# Side-chain swaps in a minibinder against an invasion associated locus B protein

The site on this invasion associated locus B family protein from Pleomorphomonas posed a mixed chemical problem. Its strands exposed hydrophobic side chains close to strongly acidic loops, so a partner had to cover a greasy surface while accommodating charge and backbone hydrogen bonding.

Target sequence: MKAVALALAGLAALATAARAEDDRIWLGLDYGDGATLVYGMPESDDAPIAFVCELPGRELILDVSLGEAFEPRAGEVAVTITAPPVKGSVSMAGSVEVSEETGDVILEAKGRLTPALSSMLSKGRELTIALGKEKRTFPLTGAKDGMRPFASACGEPS

Starting 64-residue minibinder: MALKILSKKIRNKPVPATFNIDGEDYDDATAIIEKDEDDGKDALVIRYEDEDGNPAEIKFKVRQ

Predicted structure:
């Protein structure tokens, strides 16, 4: 009965309404030939931000939903990533794509899972993705635990 | 489309996986991209054993 009592106490602590504005969760997955770190609603297509890497090359791809109302842009865009209280920023080159199936407008950026970016995802409170004047911000609650499978597969050496 | 890239690697063939969701680690899971019968869209499906030892699964629909 000890494990049941501890589980009930743990569930009560985890039942805080910290995510009252959305029910999205972070998931980290290592599937051998690659890995993903995604923030989304299970059982839906609502995943506004995801990181994927492909092995063995460790190319990192970041996709961020900008919304159907976002005006598409041609050409390459500069993407800036920050995550206070972690200091500094990470830059990536990206493009804006339109999903033919949903009409959603997606920022897709490519790069590497550098030690700086790993630190942001593991220690940051809130992740901000910026392109020009546009910003998208995501809570990082739970992301550090998802980094265990993700960074194990995808992390760049220092 | 980050999950779109996943569909090329694990479509219709389950692979061993480890994952963490909402703070919980699972190391005996499988992952697959398969077509959802209800809407015809691809889904990332993760199958695992829950904390009680029962079969469980989580799906994320794949944007195309």
């Amino acid at each position: 009965m000890k494990a049941v009592a501890l589980a009930l106490a743990g569930l009560a602590a985890l039942a805080t309404a910290a995510r009252a504005e959305d029910d999205r969760i972070w998931l980290g997955l290592d599937y051998g030939d690659g890995a993903t770190l995604v923030y989304g609603m299970p059982e839906s297509d609502d995943a506004p931000i995801a990181f994927v890497c492909e092995l063995p090359g460790r190319e990192l791809i970041l996709d961020v939903s900008l919304g159907e109302a976002f005006e598409p842009r041609a050409g390459e865009v500069a993407v800036t990533i920050t995550a206070p209280p972690v200091k500094g920023s990470v830059s990536m080159a990206g493009s804006v794509e339109v999903s033919e199936e949903t009409g959603d407008v997606i920022l897709e950026a490519k790069g590497r899972l550098t030690p700086a970016l790993s630190s942001m995802l593991s220690k940051g409170r809130e992740l901000t993705i910026a392109l020009g004047k546009e910003k998208r911000t995501f809570p990082l609650t739970g992301a550090k635990d998802g980094m265990r499978p993700f960074a194990s597969a995808c992390g760049e050496p220092s | 489309m980050a999950l779109k890239i996943l569909s090329k690697k694990i479509r219709n063939k389950p692979v061993p996986a480890t994952f963490n969701i909402d703070g919980e680690d699972y190391d005996d899971a499988t992952a697959i991209i398969e077509k959802d019968e209800d809407d015809g869209k691809d889904a990332l499906v993760i199958r695992y054993e829950d904390e009680d030892g029962n079969p469980a699964e989580i799906k994320f629909k794949v944007r195309q």

All structures and outcomes here came from computation, and no affinity was measured. Swaps were made in the binder, and each mutant was compared with the parent sequence, the best design up to that point.

## Glycine 23 to asparagine and isoleucine 46 to lysine

Predicted affinity fell sharply, and no reliable binding mode emerged. Gly23 had only grazed the target from a loop, whereas the strand residue Ile46 had rested on target Leu27 and Leu29. Burying a charge there was probably costly, although the swaps were not separated.

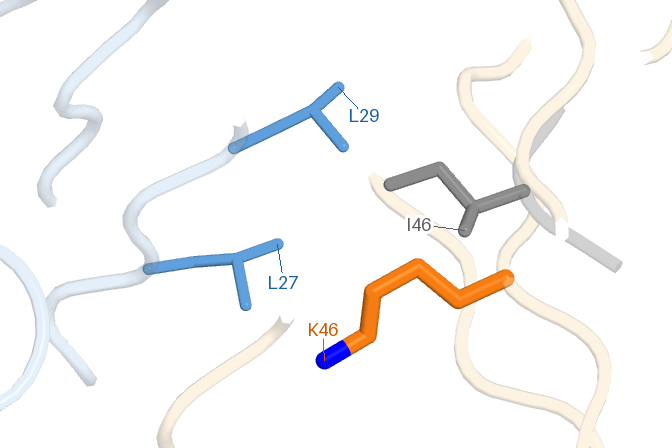
Isoleucine 46 to lysine beside target Leu27 and Leu29, with the old side chain gray, the new one orange and target residues blue. Each close-up shows one of several predicted models, with close polar atoms joined by dashes; the description keeps to bonds found in a majority of the models.

## Alanine 17 to glycine and alanine 31 to lysine

This mutant was a far poorer predicted binder and could not be placed with confidence. Both alanines had occupied strands near target Leu29, with Ala31 packed against it. Glycine may have loosened its strand, or lysine may have brought charge onto a hydrophobic surface.

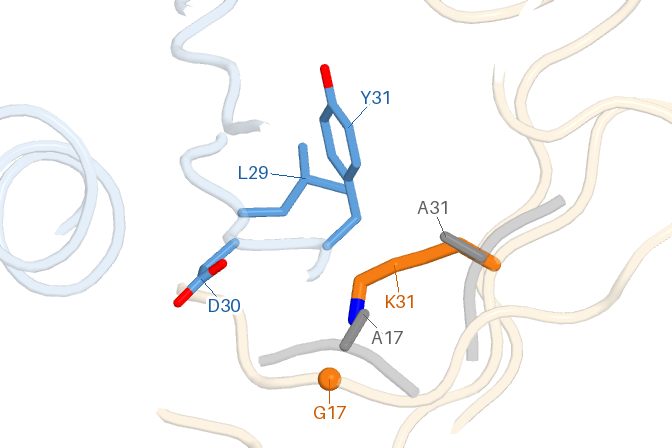
Alanine 31 to lysine and alanine 17 to glycine near target Leu29, Asp30 and Tyr31.

## Proline 16 to asparagine and alanine 31 to leucine

The pair was computed to be unfavorable. Position 16 stayed marginal to the interface. Leu31 reached target Tyr31 as well as Leu29, but the binder's helix lost packing on target Thr36 and Tyr31, suggesting crowding.

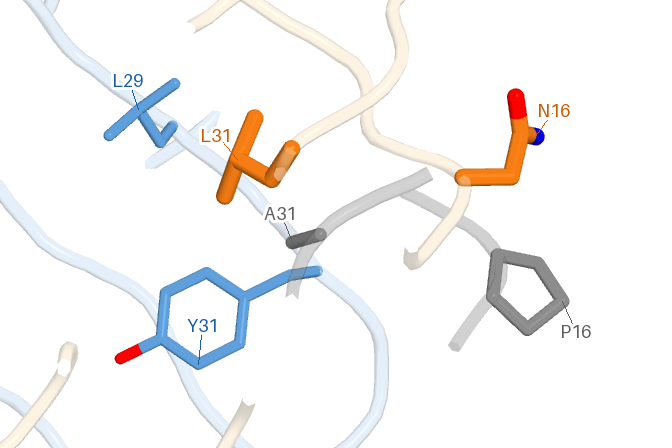
Alanine 31 to leucine and proline 16 to asparagine, with target Leu29 and Tyr31.

## Alanine 17 to aspartate and lysine 59 to alanine

Predicted affinity was much lower, and the pose was uncertain. Aspartate introduced charge near target Leu29 and Asp30, while alanine shortened a strand residue that had packed against and paired with target Glu43. Either could have been responsible.

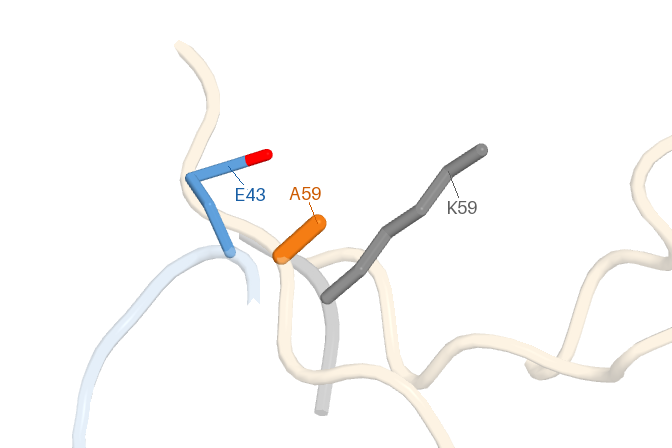
Lysine 59 to alanine beside target Glu43.

## Phenylalanine 19 to tyrosine

This swap was predicted to be strongly deleterious. Phe19, in the first strand, had covered target Leu27 and Leu29; tyrosine kept only Leu27, and neighboring binder residues lost packing too. The hydroxyl probably fitted poorly in these nonpolar surroundings.

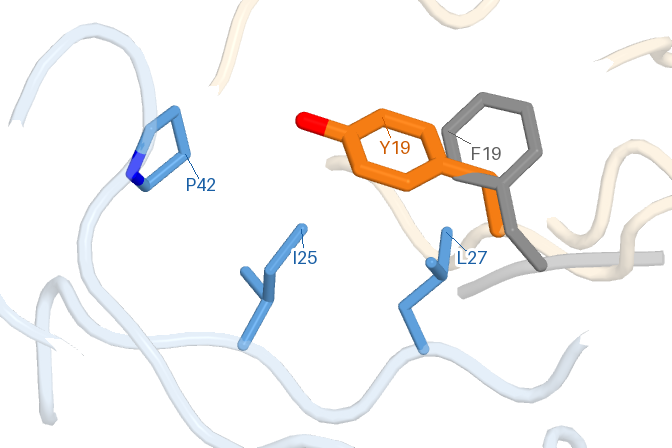
Phenylalanine 19 to tyrosine with target Ile25, Leu27 and Pro42, the old binder superposed on the new pose.

## Phenylalanine 19 to histidine

Predicted affinity fell, though less steeply than with tyrosine. Histidine retained target Leu29 but gave up Leu27, which binder Ile58 now touched. Both substitutions suggested a preference for a wholly nonpolar ring.

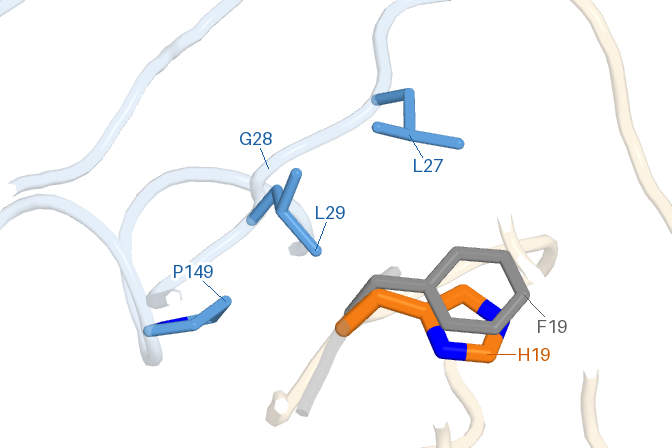
Phenylalanine 19 to histidine among target Leu27, Gly28, Leu29 and Pro149.

## Alanine 2 to valine and alanine 17 to leucine

The mutant was a poorer predicted binder. Leu17 gained packing on target Leu29 and Tyr31, but Val2, near the N terminus, lost alanine's backbone hydrogen bond to target Asp63. Binder Met1 and Ile5 also lost contacts, so the added bulk may have displaced this end.

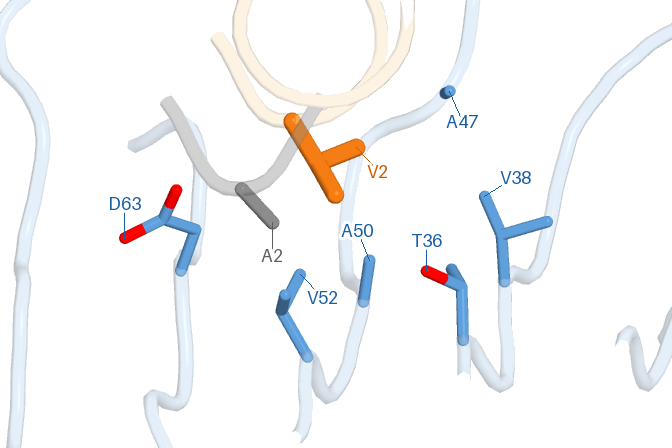
Alanine 2 to valine with target Thr36, Val38, Ala47, Ala50, Val52 and Asp63.

## Alanine 31 to leucine and lysine 59 to isoleucine

Predicted affinity was lower. Ile59 kept the strand pairing with target Glu43 but lost a further hydrogen bond to it. Leu31 again reached target Tyr31 while binder Leu6 left target Thr36, consistent with crowding, although this leucine was never tested alone.

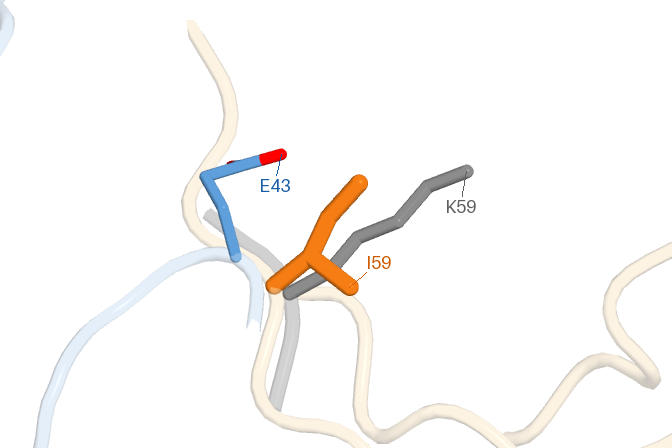
Lysine 59 to isoleucine beside target Glu43.

## Isoleucine 33 to valine

Predicted affinity rose, and this mutant became the parent sequence. Neither side chain at this strand position made steady target contact. Binder Val15 gained packing on target Tyr31 and Met1 left target Ser99, so any benefit was presumably indirect.

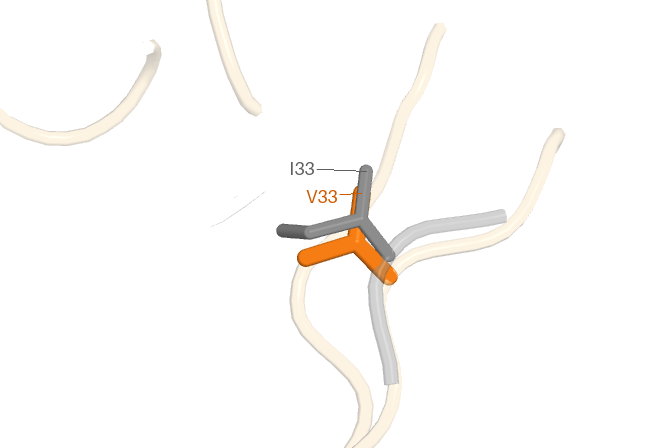
Isoleucine 33 to valine, with no target residue close enough to draw.

## Isoleucine 46 to valine

The swap was computed to be unfavorable. The shorter side chain held target Leu29 but no longer reached Leu27, which binder Ile21 also released. The hydrophobic patch was apparently left less well covered.

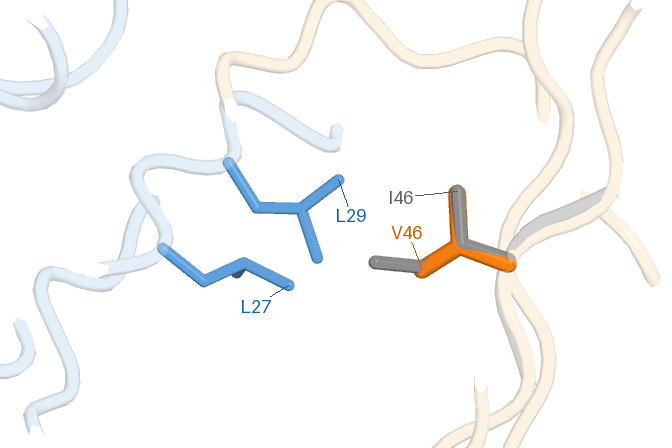
Isoleucine 46 to valine beside target Leu27 and Leu29.

## Aspartate 25 to valine and isoleucine 46 to valine

This mutant was a better predicted binder, and both swaps were kept. In the second strand, Val25 exchanged a salt bridge to target Arg148 for packing on target Asp145. The pose shifted: Val46 now met target Leu27, binder Leu6 covered target Leu29, and binder Lys9 paired with target Asp33. Since Val46 alone had been unfavorable, Val25 made the difference in this combination, perhaps by freeing the binder to reseat.

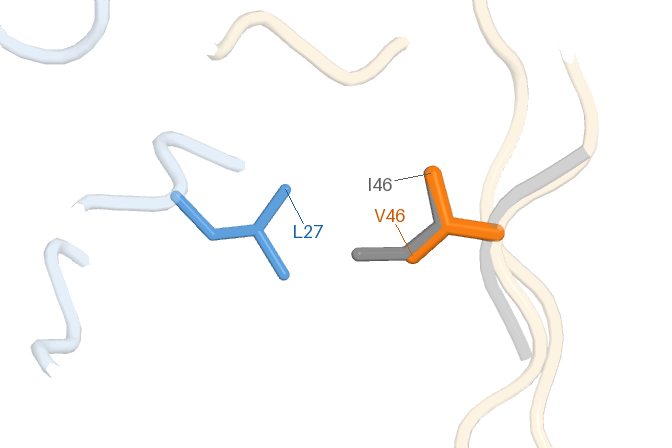
Isoleucine 46 to valine beside target Leu27, with the old binder overlaid on the new pose.

## Leucine 6 to phenylalanine and phenylalanine 60 to tyrosine

Predicted affinity fell. In the helix, Phe6 kept target Leu29 but traded Tyr31 for Thr36. In the last strand, Tyr60 preserved phenylalanine's contacts, from target Ile25 to Pro42. The lost Tyr31 packing or a poorly accommodated hydroxyl could have accounted for the decline.

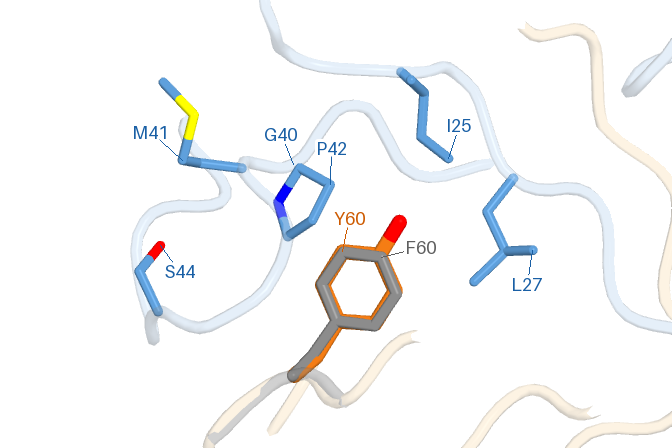
Phenylalanine 60 to tyrosine with target Ile25, Leu27, Gly40, Met41, Pro42 and Ser44, the old binder superposed on the new pose.

## Isoleucine 5 to arginine and valine 45 to isoleucine

The pair was predicted to be beneficial and entered the parent sequence. Helical Arg5 retained packing on target Val52, added Ile61, and formed salt bridges with target Asp63 and Glu108. Its aliphatic stem and charged tip seemed suited to this mixed surface. Strand position 45 made no steady target contact, but an indirect contribution could not be excluded.

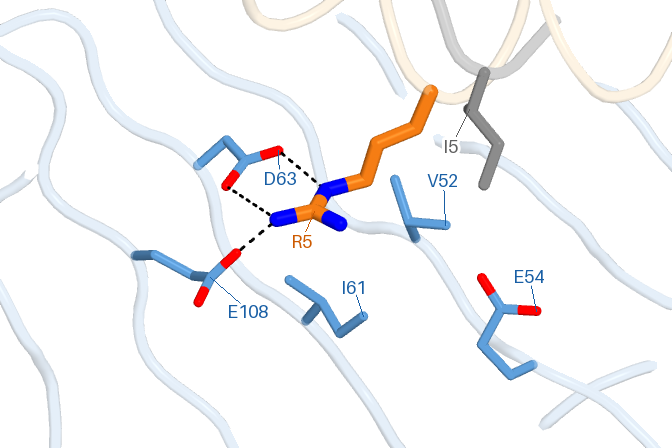
Isoleucine 5 to arginine among target Val52, Glu54, Ile61, Asp63 and Glu108.

## Lysine 59 to histidine

The swap was predicted to be neutral and was not retained. Histidine preserved the hydrogen bonds to target Glu43, plausibly because they relied on the binder's backbone.

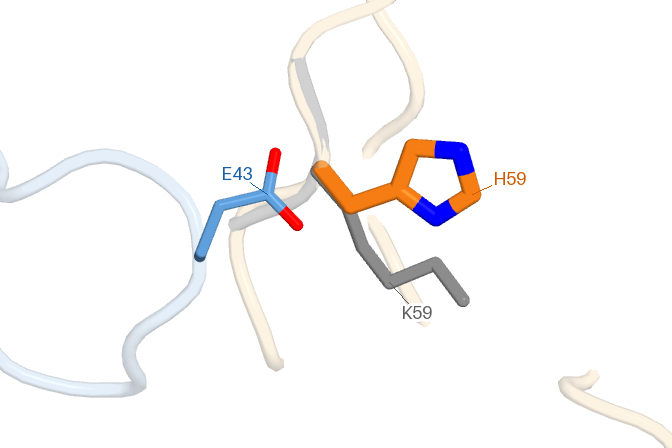
Lysine 59 to histidine beside target Glu43.

## Aspartate 27 to tryptophan and lysine 61 to glutamine

Predicted affinity was lower. Trp27, in a loop, replaced a salt bridge to target Arg148 with packing. Gln61 kept its strand's contacts with target Ser44 and Asp45 but removed a positive charge beside that acidic loop. Either electrostatic change may have mattered.

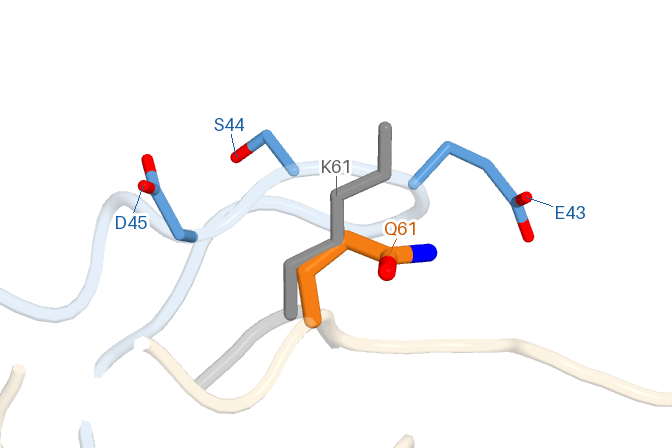
Lysine 61 to glutamine with target Glu43, Ser44 and Asp45.

## Isoleucine 21 to aspartate

Predicted affinity was essentially unchanged, and the parent sequence stood. Aspartate only brushed target Ile25, on which isoleucine had packed, suggesting that this first-strand contact contributed little.

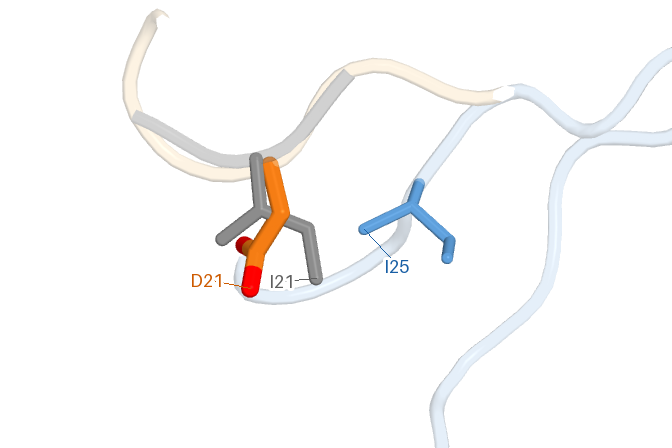
Isoleucine 21 to aspartate beside target Ile25.

## The resulting design and the preferences of the target

The best design carried Arg5, Val25, Val33, Ile45 and Val46. Its predicted affinity was far higher than the starting design's, and its interface was confidently modelled.

Final sequence: MALKRLSKKIRNKPVPATFNIDGEVYDDATAIVEKDEDDGKDALIVRYEDEDGNPAEIKFKVRQ

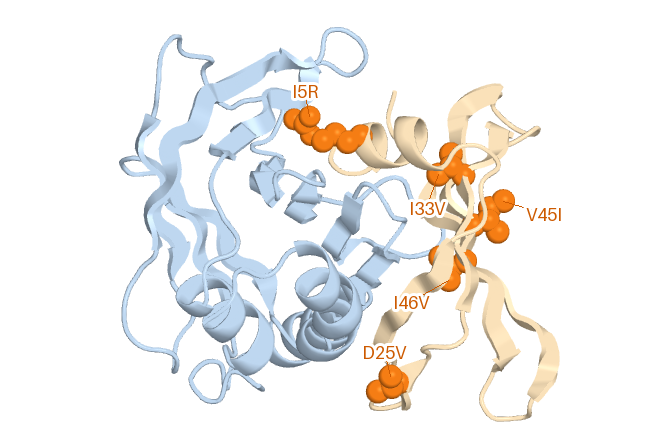
The final complex, with the target pale blue, the binder pale orange and side chains that differ from the start as orange spheres.

The predictions favored nonpolar cover for target Ile25, Leu27, Leu29 and Tyr31, supplied by binder Leu6, Phe19, Val46 and Phe60, with Val46 succeeding only alongside Val25. Around this patch they favored complementary charge: binder Arg5 against target Asp63 and Glu108, Lys9 against target Asp33 and Glu54, Arg63 against target Asp45 and Asp104, and Asp27 against target Arg148. Binder positions 59 and 61 paired through their backbones with target Glu43 and Ser44; position 59 tolerated histidine, and position 21 tolerated aspartate.

The clearest feature to avoid was a polar ring at binder position 19. Paired swaps also argued, less directly, against charge at positions 17, 31 and 46 and against extra bulk at positions 2, 6, 17 and 31.